Researcher: The target is cytochrome c oxidase assembly factor 6 homolog from Panagrolaimomorpha, possibly just one domain: MSSEVGLKNSRKKCYTARDLFLECFERNNESVNNCRLEYKNFEQNCPTSWVEHFIRKYKFDKYKEELKGRGIFTEDEKNVQKS

The starting binder is a nanobody, numbered sequentially rather than by an antibody scheme: QVQLVESGGALVQPGGSLRLSCAASGFTLPIQITRWYRQAPGKEREWVAGILRSNGVTSYEDSVEGRFTISRDDARNTVYLQMNSLKPEDTAVYYCAAVVKLRSGVSRTYWGQGTQVTVSS

Computed backbone of the complex, before any changes:
Amino acid sequence: MSSEVGLKNSRKKCYTARDLFLECFERNNESVNNCRLEYKNFEQNCPTSWVEHFIRKYKFDKYKEELKGRGIFTEDEKNVQKS
Amino acid sequence: QVQLVESGGALVQPGGSLRLSCAASGFTLPIQITRWYRQAPGKEREWVAGILRSNGVTSYEDSVEGRFTISRDDARNTVYLQMNSLKPEDTAVYYCAAVVKLRSGVSRTYWGQGTQVTVSS
Repeated sequence: MSSEVGLKNSRKKCYTARDLFLECFERNNESVNNCRLEYKNFEQNCPTSWVEHFIRKYKFDKYKEELKGRGIFTEDEKNVQKS
Repeated sequence: QVQLVESGGALVQPGGSLRLSCAASGFTLPIQITRWYRQAPGKEREWVAGILRSNGVTSYEDSVEGRFTISRDDARNTVYLQMNSLKPEDTAVYYCAAVVKLRSGVSRTYWGQGTQVTVSS
């Protein structure tokens, strides 16, 4: 049983859990151990592959921001991805 | 104004049980997360357990999982930590902490004063 309404609600729950975790993750120097509650909530509300993707994207975006601050960011780095 | 008060700390024998309470008062915004921490003499404060208010999700530090249970009573604005099968290494001052999301969107953590738990034969 799938519906557009059910899929939209599931995404909202996942994105809410993602944001709660990433706020904690950033605040705690990327320590999952200090964010275990938020991480468990994230895992329970998102597919596992999405959890892995969002954390990887967060780290990559932070790396890109550091490089831009030092003037070494390039277009080729935007195309590096893993799913 | 806002206040968290822990209670229920006591001296108990190994294998015993104890229930801690964390009563909240004066909060005008809902508490999003409540956590328990503990600090043994000469050690750093460590996280023990947490509960998310919106959906009741809980998480535990590895050494207490299966022995400790965090729960809440919204009518009394109180969070509990049920501690079973207590061991001498559980001896510590136990603190509760409440995370509140302010109107600005920033999160703020409030702490209680602590309650002493001693597990000794």

Where do they meet?

Modeller: On a mostly helical surface. Binder I33, L52, V57 and S59 cover a patch formed by target L20, L37, E38, K40 and N41. Binder R35 and D62 form salt bridges with target E38 and R36, respectively. All structures and binding outcomes here are computed rather than measured.

Researcher: Our template, the best design so far, begins as that nanobody. What happens to binding if we go with T109S?

Modeller: It's predicted to stay roughly unchanged. Neither threonine nor serine at this CDR3 position holds a steady target contact in this pose. The template keeps T109.

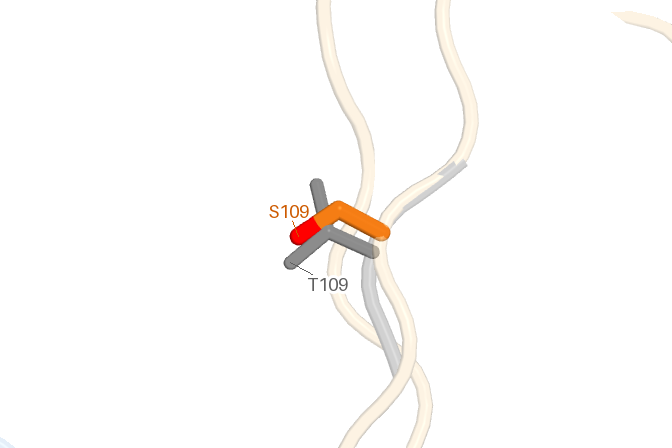
T109S, with the old side chain gray and the new one orange; target residues, blue in close-ups, are too distant to appear. Each close-up shows one of several predicted models, with close polar atoms joined by dashes; the text counts only contacts that most of the models share.

Researcher: Does S107Y with T109S compromise binding relative to the template?

Modeller: Yes, severely, in the prediction. Binder S107 in CDR3 only grazes target E23, and the variant has no reliable pose to explain the loss. T109S alone is neutral, which suggests the tyrosine is poorly accommodated in this particular background.

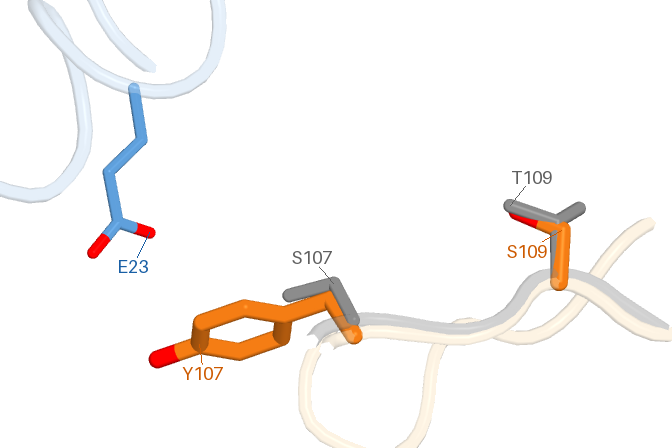
S107Y and T109S overlaid on the template's pose, beside target E23.

Researcher: With I33V and T109S, is binding tightened or loosened?

Modeller: Greatly loosened, by the look of the model. Binder I33 in CDR1 rests against target L37 and E38, while the variant cannot be placed with confidence. This pose may need isoleucine's extra reach, though the round doesn't test valine alone.

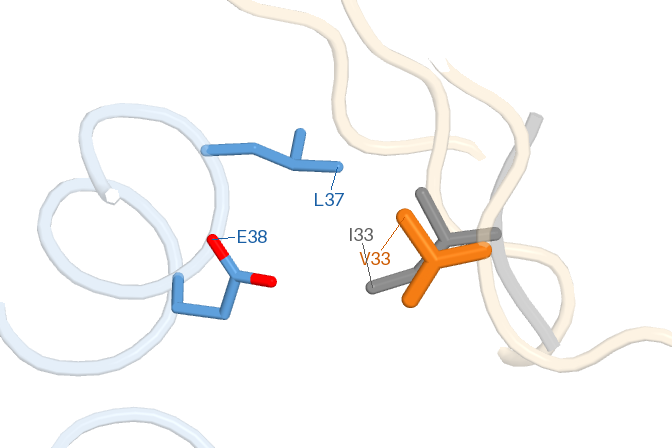
I33V beside target L37 and E38.

Researcher: Quick sanity check on V57D: gain, loss, or wash?

Modeller: A large predicted loss. Binder V57 in CDR2 lies against target K40 and N41. Aspartate might seem a partner for that lysine, but no dependable pose emerges. Stripping water from a charge here may cost more than pairing returns.

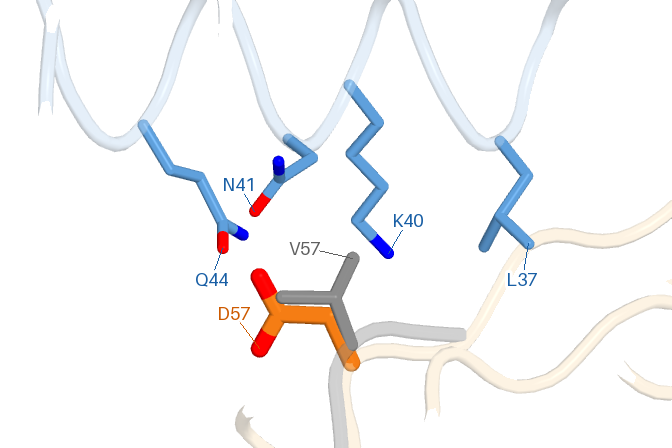
V57D overlaid on the template's pose, near target L37, K40, N41 and Q44.

Researcher: What happens if we go with R35N and S107Y?

Modeller: Predicted binding improves greatly, and this becomes the template. In CDR1, binder N35 replaces the salt bridge to target E38 with a hydrogen bond. Binder Y107 spreads over target D19, L20 and E23, where serine hardly reached E23.

The pose also shifts. In the binder's framework, Y37 gains hydrogen bonds to target N28 and the N34 backbone, and the W47 backbone bonds to target N34. Binder I33, N55 and Y60 give up contacts with target L37, N41 and R36, respectively. Since tyrosine fared badly alongside R35 and S109, the shorter asparagine may permit a pose that suits the ring, but the credit belongs to the pair.

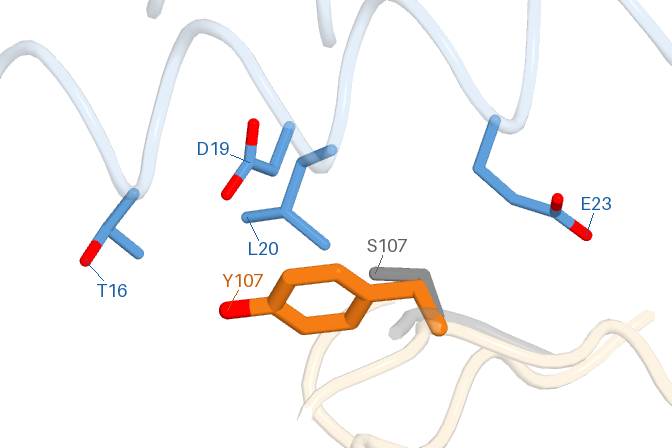
S107Y near target T16, D19, L20 and E23, with the old binder overlaid on the new pose.

Researcher: Does R53L compromise binding relative to this new template?

Modeller: Yes, it's predicted to weaken it. Neither side chain at this CDR2 position steadily touches the target. Elsewhere, binder N35 and Y37 lose their hydrogen bonds, while I33 and N55 regain target L37 and N41. The effect seems indirect, with no local contact to explain it.

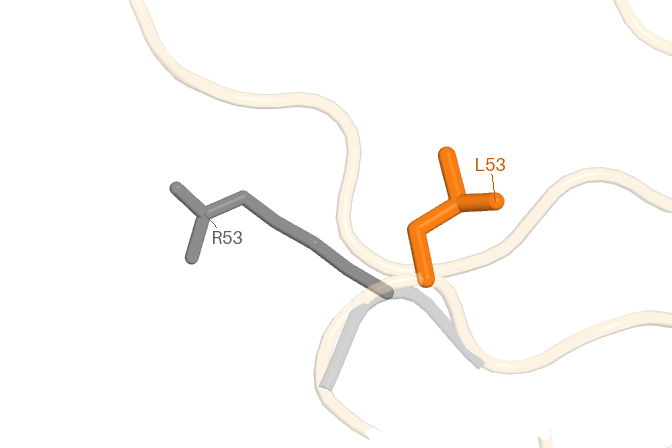
R53L, with no target residue close enough to draw.

Researcher: With G50L, is binding tightened or loosened?

Modeller: Much looser, as modelled. Binder G50 in CDR2 just brushes target L37, and the leucine variant finds no convincing pose. Glycine, having no side chain, probably leaves room for the target helix.

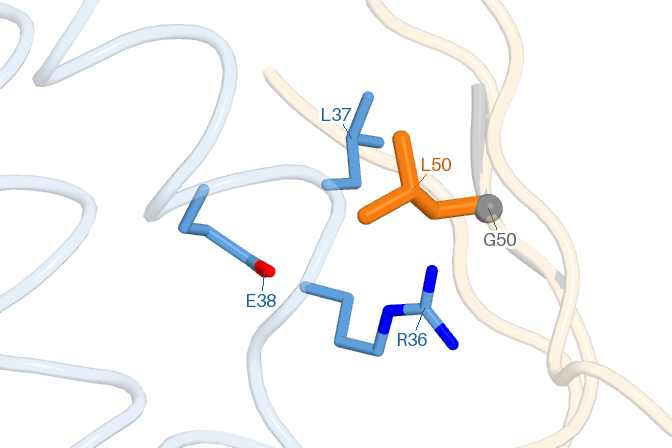
G50L overlaid on the template's pose, near target R36, L37 and E38.

Researcher: And L52R: gain, loss, or wash?

Modeller: A heavy computed loss. Binder L52 in CDR2 lightly touches target L20, L37 and N41; with arginine, the placement becomes uncertain. A long, charged side chain is plausibly a poor neighbour for those two leucines.

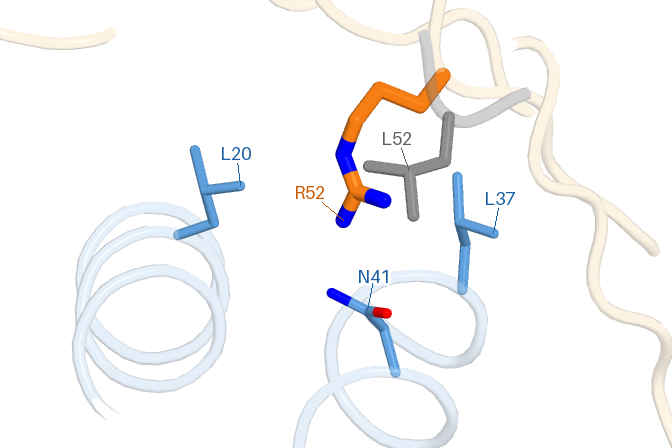
L52R beside target L20, L37 and N41.

Researcher: What happens to binding with Y107S and T109V?

Modeller: It's expected to get weaker. Binder S107 hydrogen-bonds to target E23 but gives up tyrosine's broad packing. In the template's shifted pose, binder T109 bonds to target E23 through both backbone and side chain, and leans on target R27. Valine, similar in shape but lacking the hydroxyl, keeps only the R27 contact. Either mutation could be responsible.

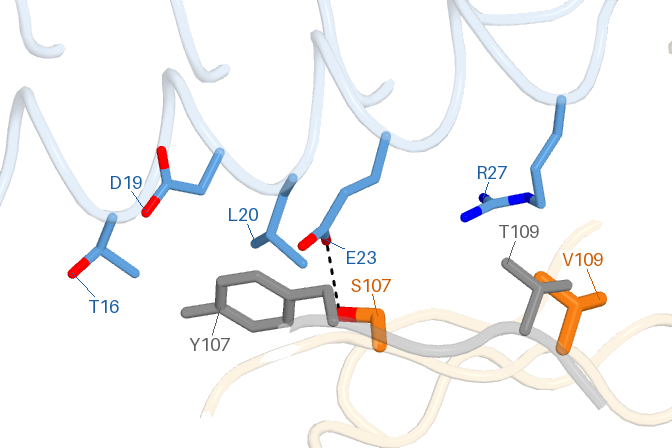
Y107S and T109V near target T16, D19, L20, E23 and R27.

Researcher: Does N35R with Y107P compromise binding?

Modeller: Yes, the predicted drop is large. The mutations remove the binder's amide at target E38 and its ring over target D19, L20 and E23, leaving no trustworthy pose. Proline may also distort CDR3, but the effects can't be separated.

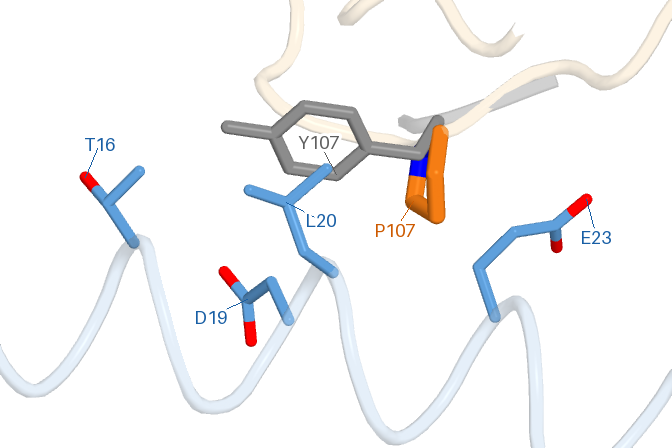
Y107P overlaid on the template's pose, near target T16, D19, L20 and E23.

Researcher: Do G50T and V57Q tighten or loosen binding?

Modeller: They loosen it sharply, going by the prediction. Binder G50 and V57 both skim target L37, and the variant's pose is unresolved. Two larger, polar side chains may crowd that leucine, though neither can be singled out.

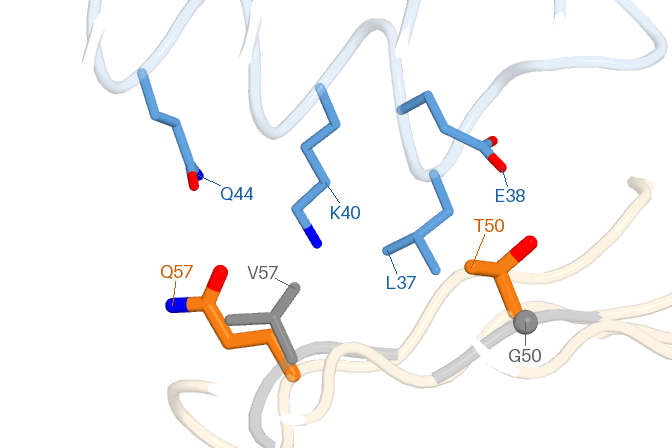
G50T and V57Q overlaid on the template's pose, near target L37, E38, K40 and Q44.

Researcher: Quick check on I33V alone: gain, loss, or wash?

Modeller: A predicted gain, so V33 joins N35 and Y107 in the template. Binder I33 touches target L20 and E38, whereas valine touches only L20. Trimming one carbon may preserve the hydrophobic contact while giving the glutamate room. The earlier loss with I33V came with T109S and a template in a different pose, so context appears to matter.

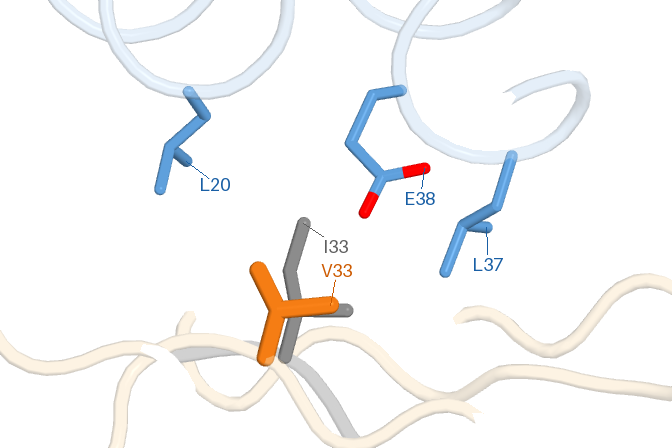
I33V beside target L20, L37 and E38.

Researcher: What happens if we now add N35R and T109V?

Modeller: Modelled binding gets much weaker. Binder R35 restores the salt bridge to target E38 but brings its positive charge close to target R27. Binder V109 keeps target R27 and loses the bonds to E23. Binder Y37 lets go of target N28 and N34, and new contacts from binder N55 and V57 apparently don't compensate. Both repulsion and lost hydrogen bonds could contribute.

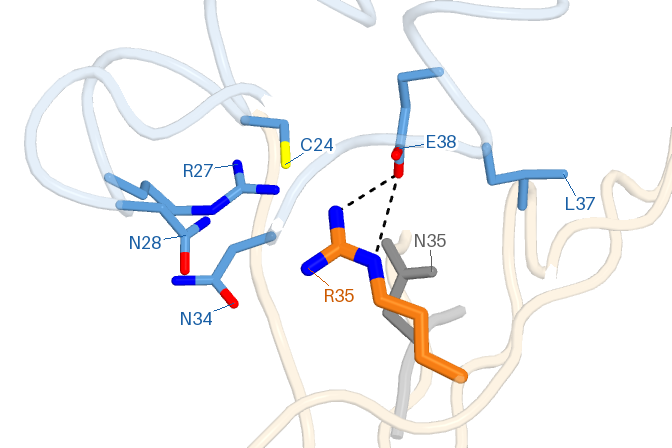
N35R among target C24, R27, N28, N34, L37 and E38.

Researcher: Does Q32R compromise binding relative to the template?

Modeller: Yes, badly, according to the model. Both side chains at this CDR1 position only graze target L20. Farther away, binder Y37 loses its packing against target N28, and binder R45 loses hydrogen bonds with target R27 and N34. The local contacts don't explain why.

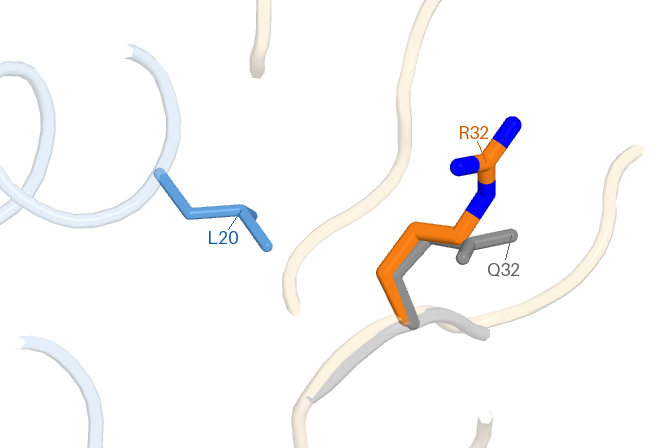
Q32R near target L20, with the old binder overlaid on the new pose.

Researcher: With N35Y and T109N, is binding tightened or loosened?

Modeller: Loosened a great deal, in the prediction. Binder Y35 still hydrogen-bonds to target E38 and adds packing there, but binder Y37 loses target N28 and N34. Binder N109 touches target R27 without bonding to E23. The bulky ring may hold the framework away, and asparagine may lack threonine's geometry; this round can't distinguish the two.

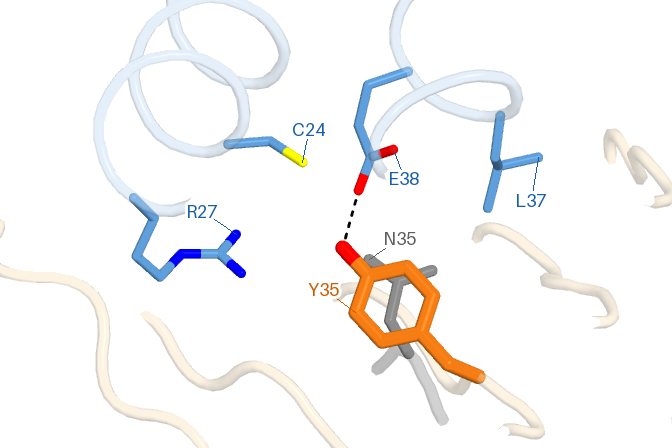
N35Y near target C24, R27, L37 and E38.

Researcher: G50Y with L52V: gain, loss, or wash?

Modeller: A large predicted loss. In this template, binder L52 sits against target L37 and N41, with binder G50 just reaching L37. The variant has no credible pose. Crowding at position 50 would fit the leucine and threonine results too, although shortening L52 may also cost packing.

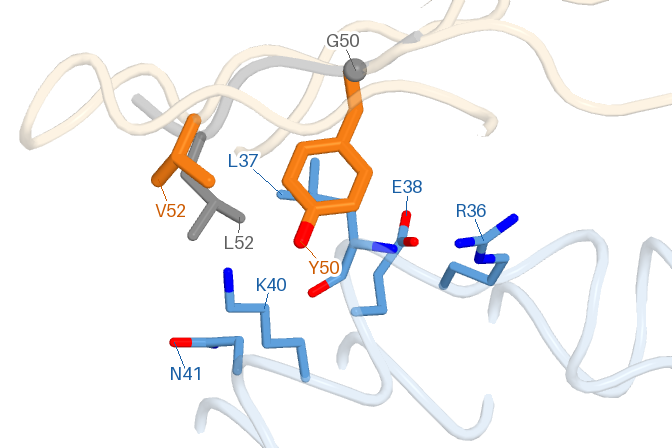
G50Y and L52V overlaid on the template's pose, near target R36, L37, E38, K40 and N41.

Researcher: What happens to binding if we go with V33R?

Modeller: It's predicted to get far weaker. Binder V33 nestles against target L20, and the arginine variant can't be reliably placed, despite target E38 nearby. The space probably suits a compact nonpolar group better than a long charged one.

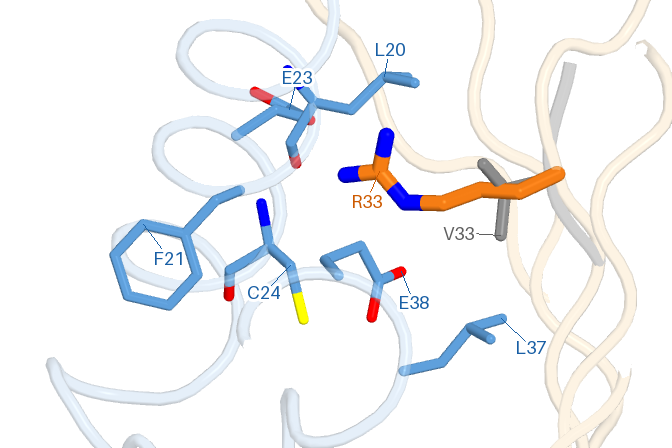
V33R overlaid on the template's pose, among target L20, F21, E23, C24, L37 and E38.

Researcher: Does T109D compromise binding?

Modeller: Yes, computed binding falls steeply. Binder T109 bonds to target E23 and rests on R27, while the aspartate variant has no clear pose. Replacing a hydroxyl donor with a negative charge likely repels E23.

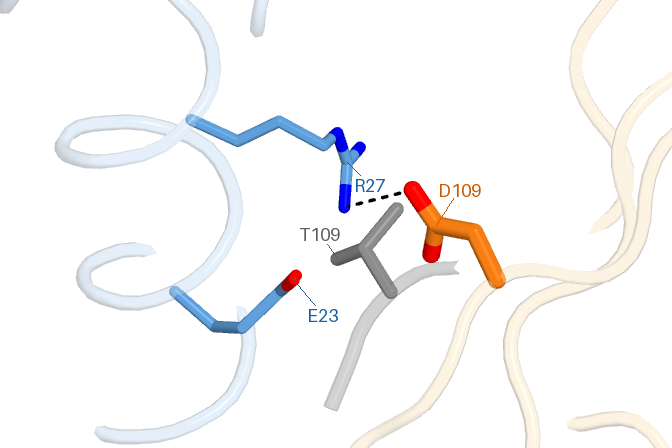
T109D beside target E23 and R27.

Researcher: Which design comes out best overall?

Modeller: The one carrying I33V, R35N and S107Y, predicted to bind far better than the start, with a confidently modelled interface: QVQLVESGGALVQPGGSLRLSCAASGFTLPIQVTNWYRQAPGKEREWVAGILRSNGVTSYEDSVEGRFTISRDDARNTVYLQMNSLKPEDTAVYYCAAVVKLRSGVYRTYWGQGTQVTVSS

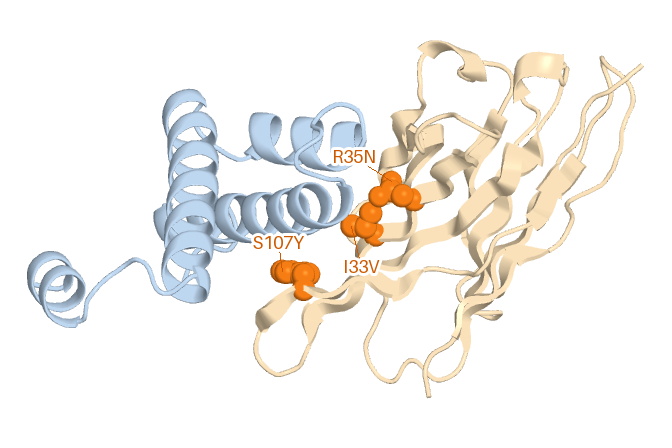
The final complex, with the target pale blue, the binder pale orange and side chains that differ from the start as orange spheres.

Researcher: So what does this target want from a binder?

Modeller: In CDR3, the predictions favor tyrosine at 107 over target D19, L20 and E23, and threonine at 109, bonding to target E23 beside R27. In CDR1, they favor a small hydrophobic valine at 33 against target L20 and a short, neutral asparagine at 35 for target E38. Binder L52 and S59 cover target L37, with binder G50 apparently leaving it room.

The framework carries much of the rest. Binder Y37 and R45 hydrogen-bond around target N28 and N34, binder W47 lays its ring against target N34 and R36, and binder D62 pairs its charge with that arginine.

In this pose, the predictions disfavor bulk at binder position 50, and probably at 35, along with arginine at 32, 33 or 52, aspartate at 57 or 109, and leucine at 53. Several weaker variants add a contact while losing binder Y37's hydrogen bonds, so the predictions favor keeping that network intact.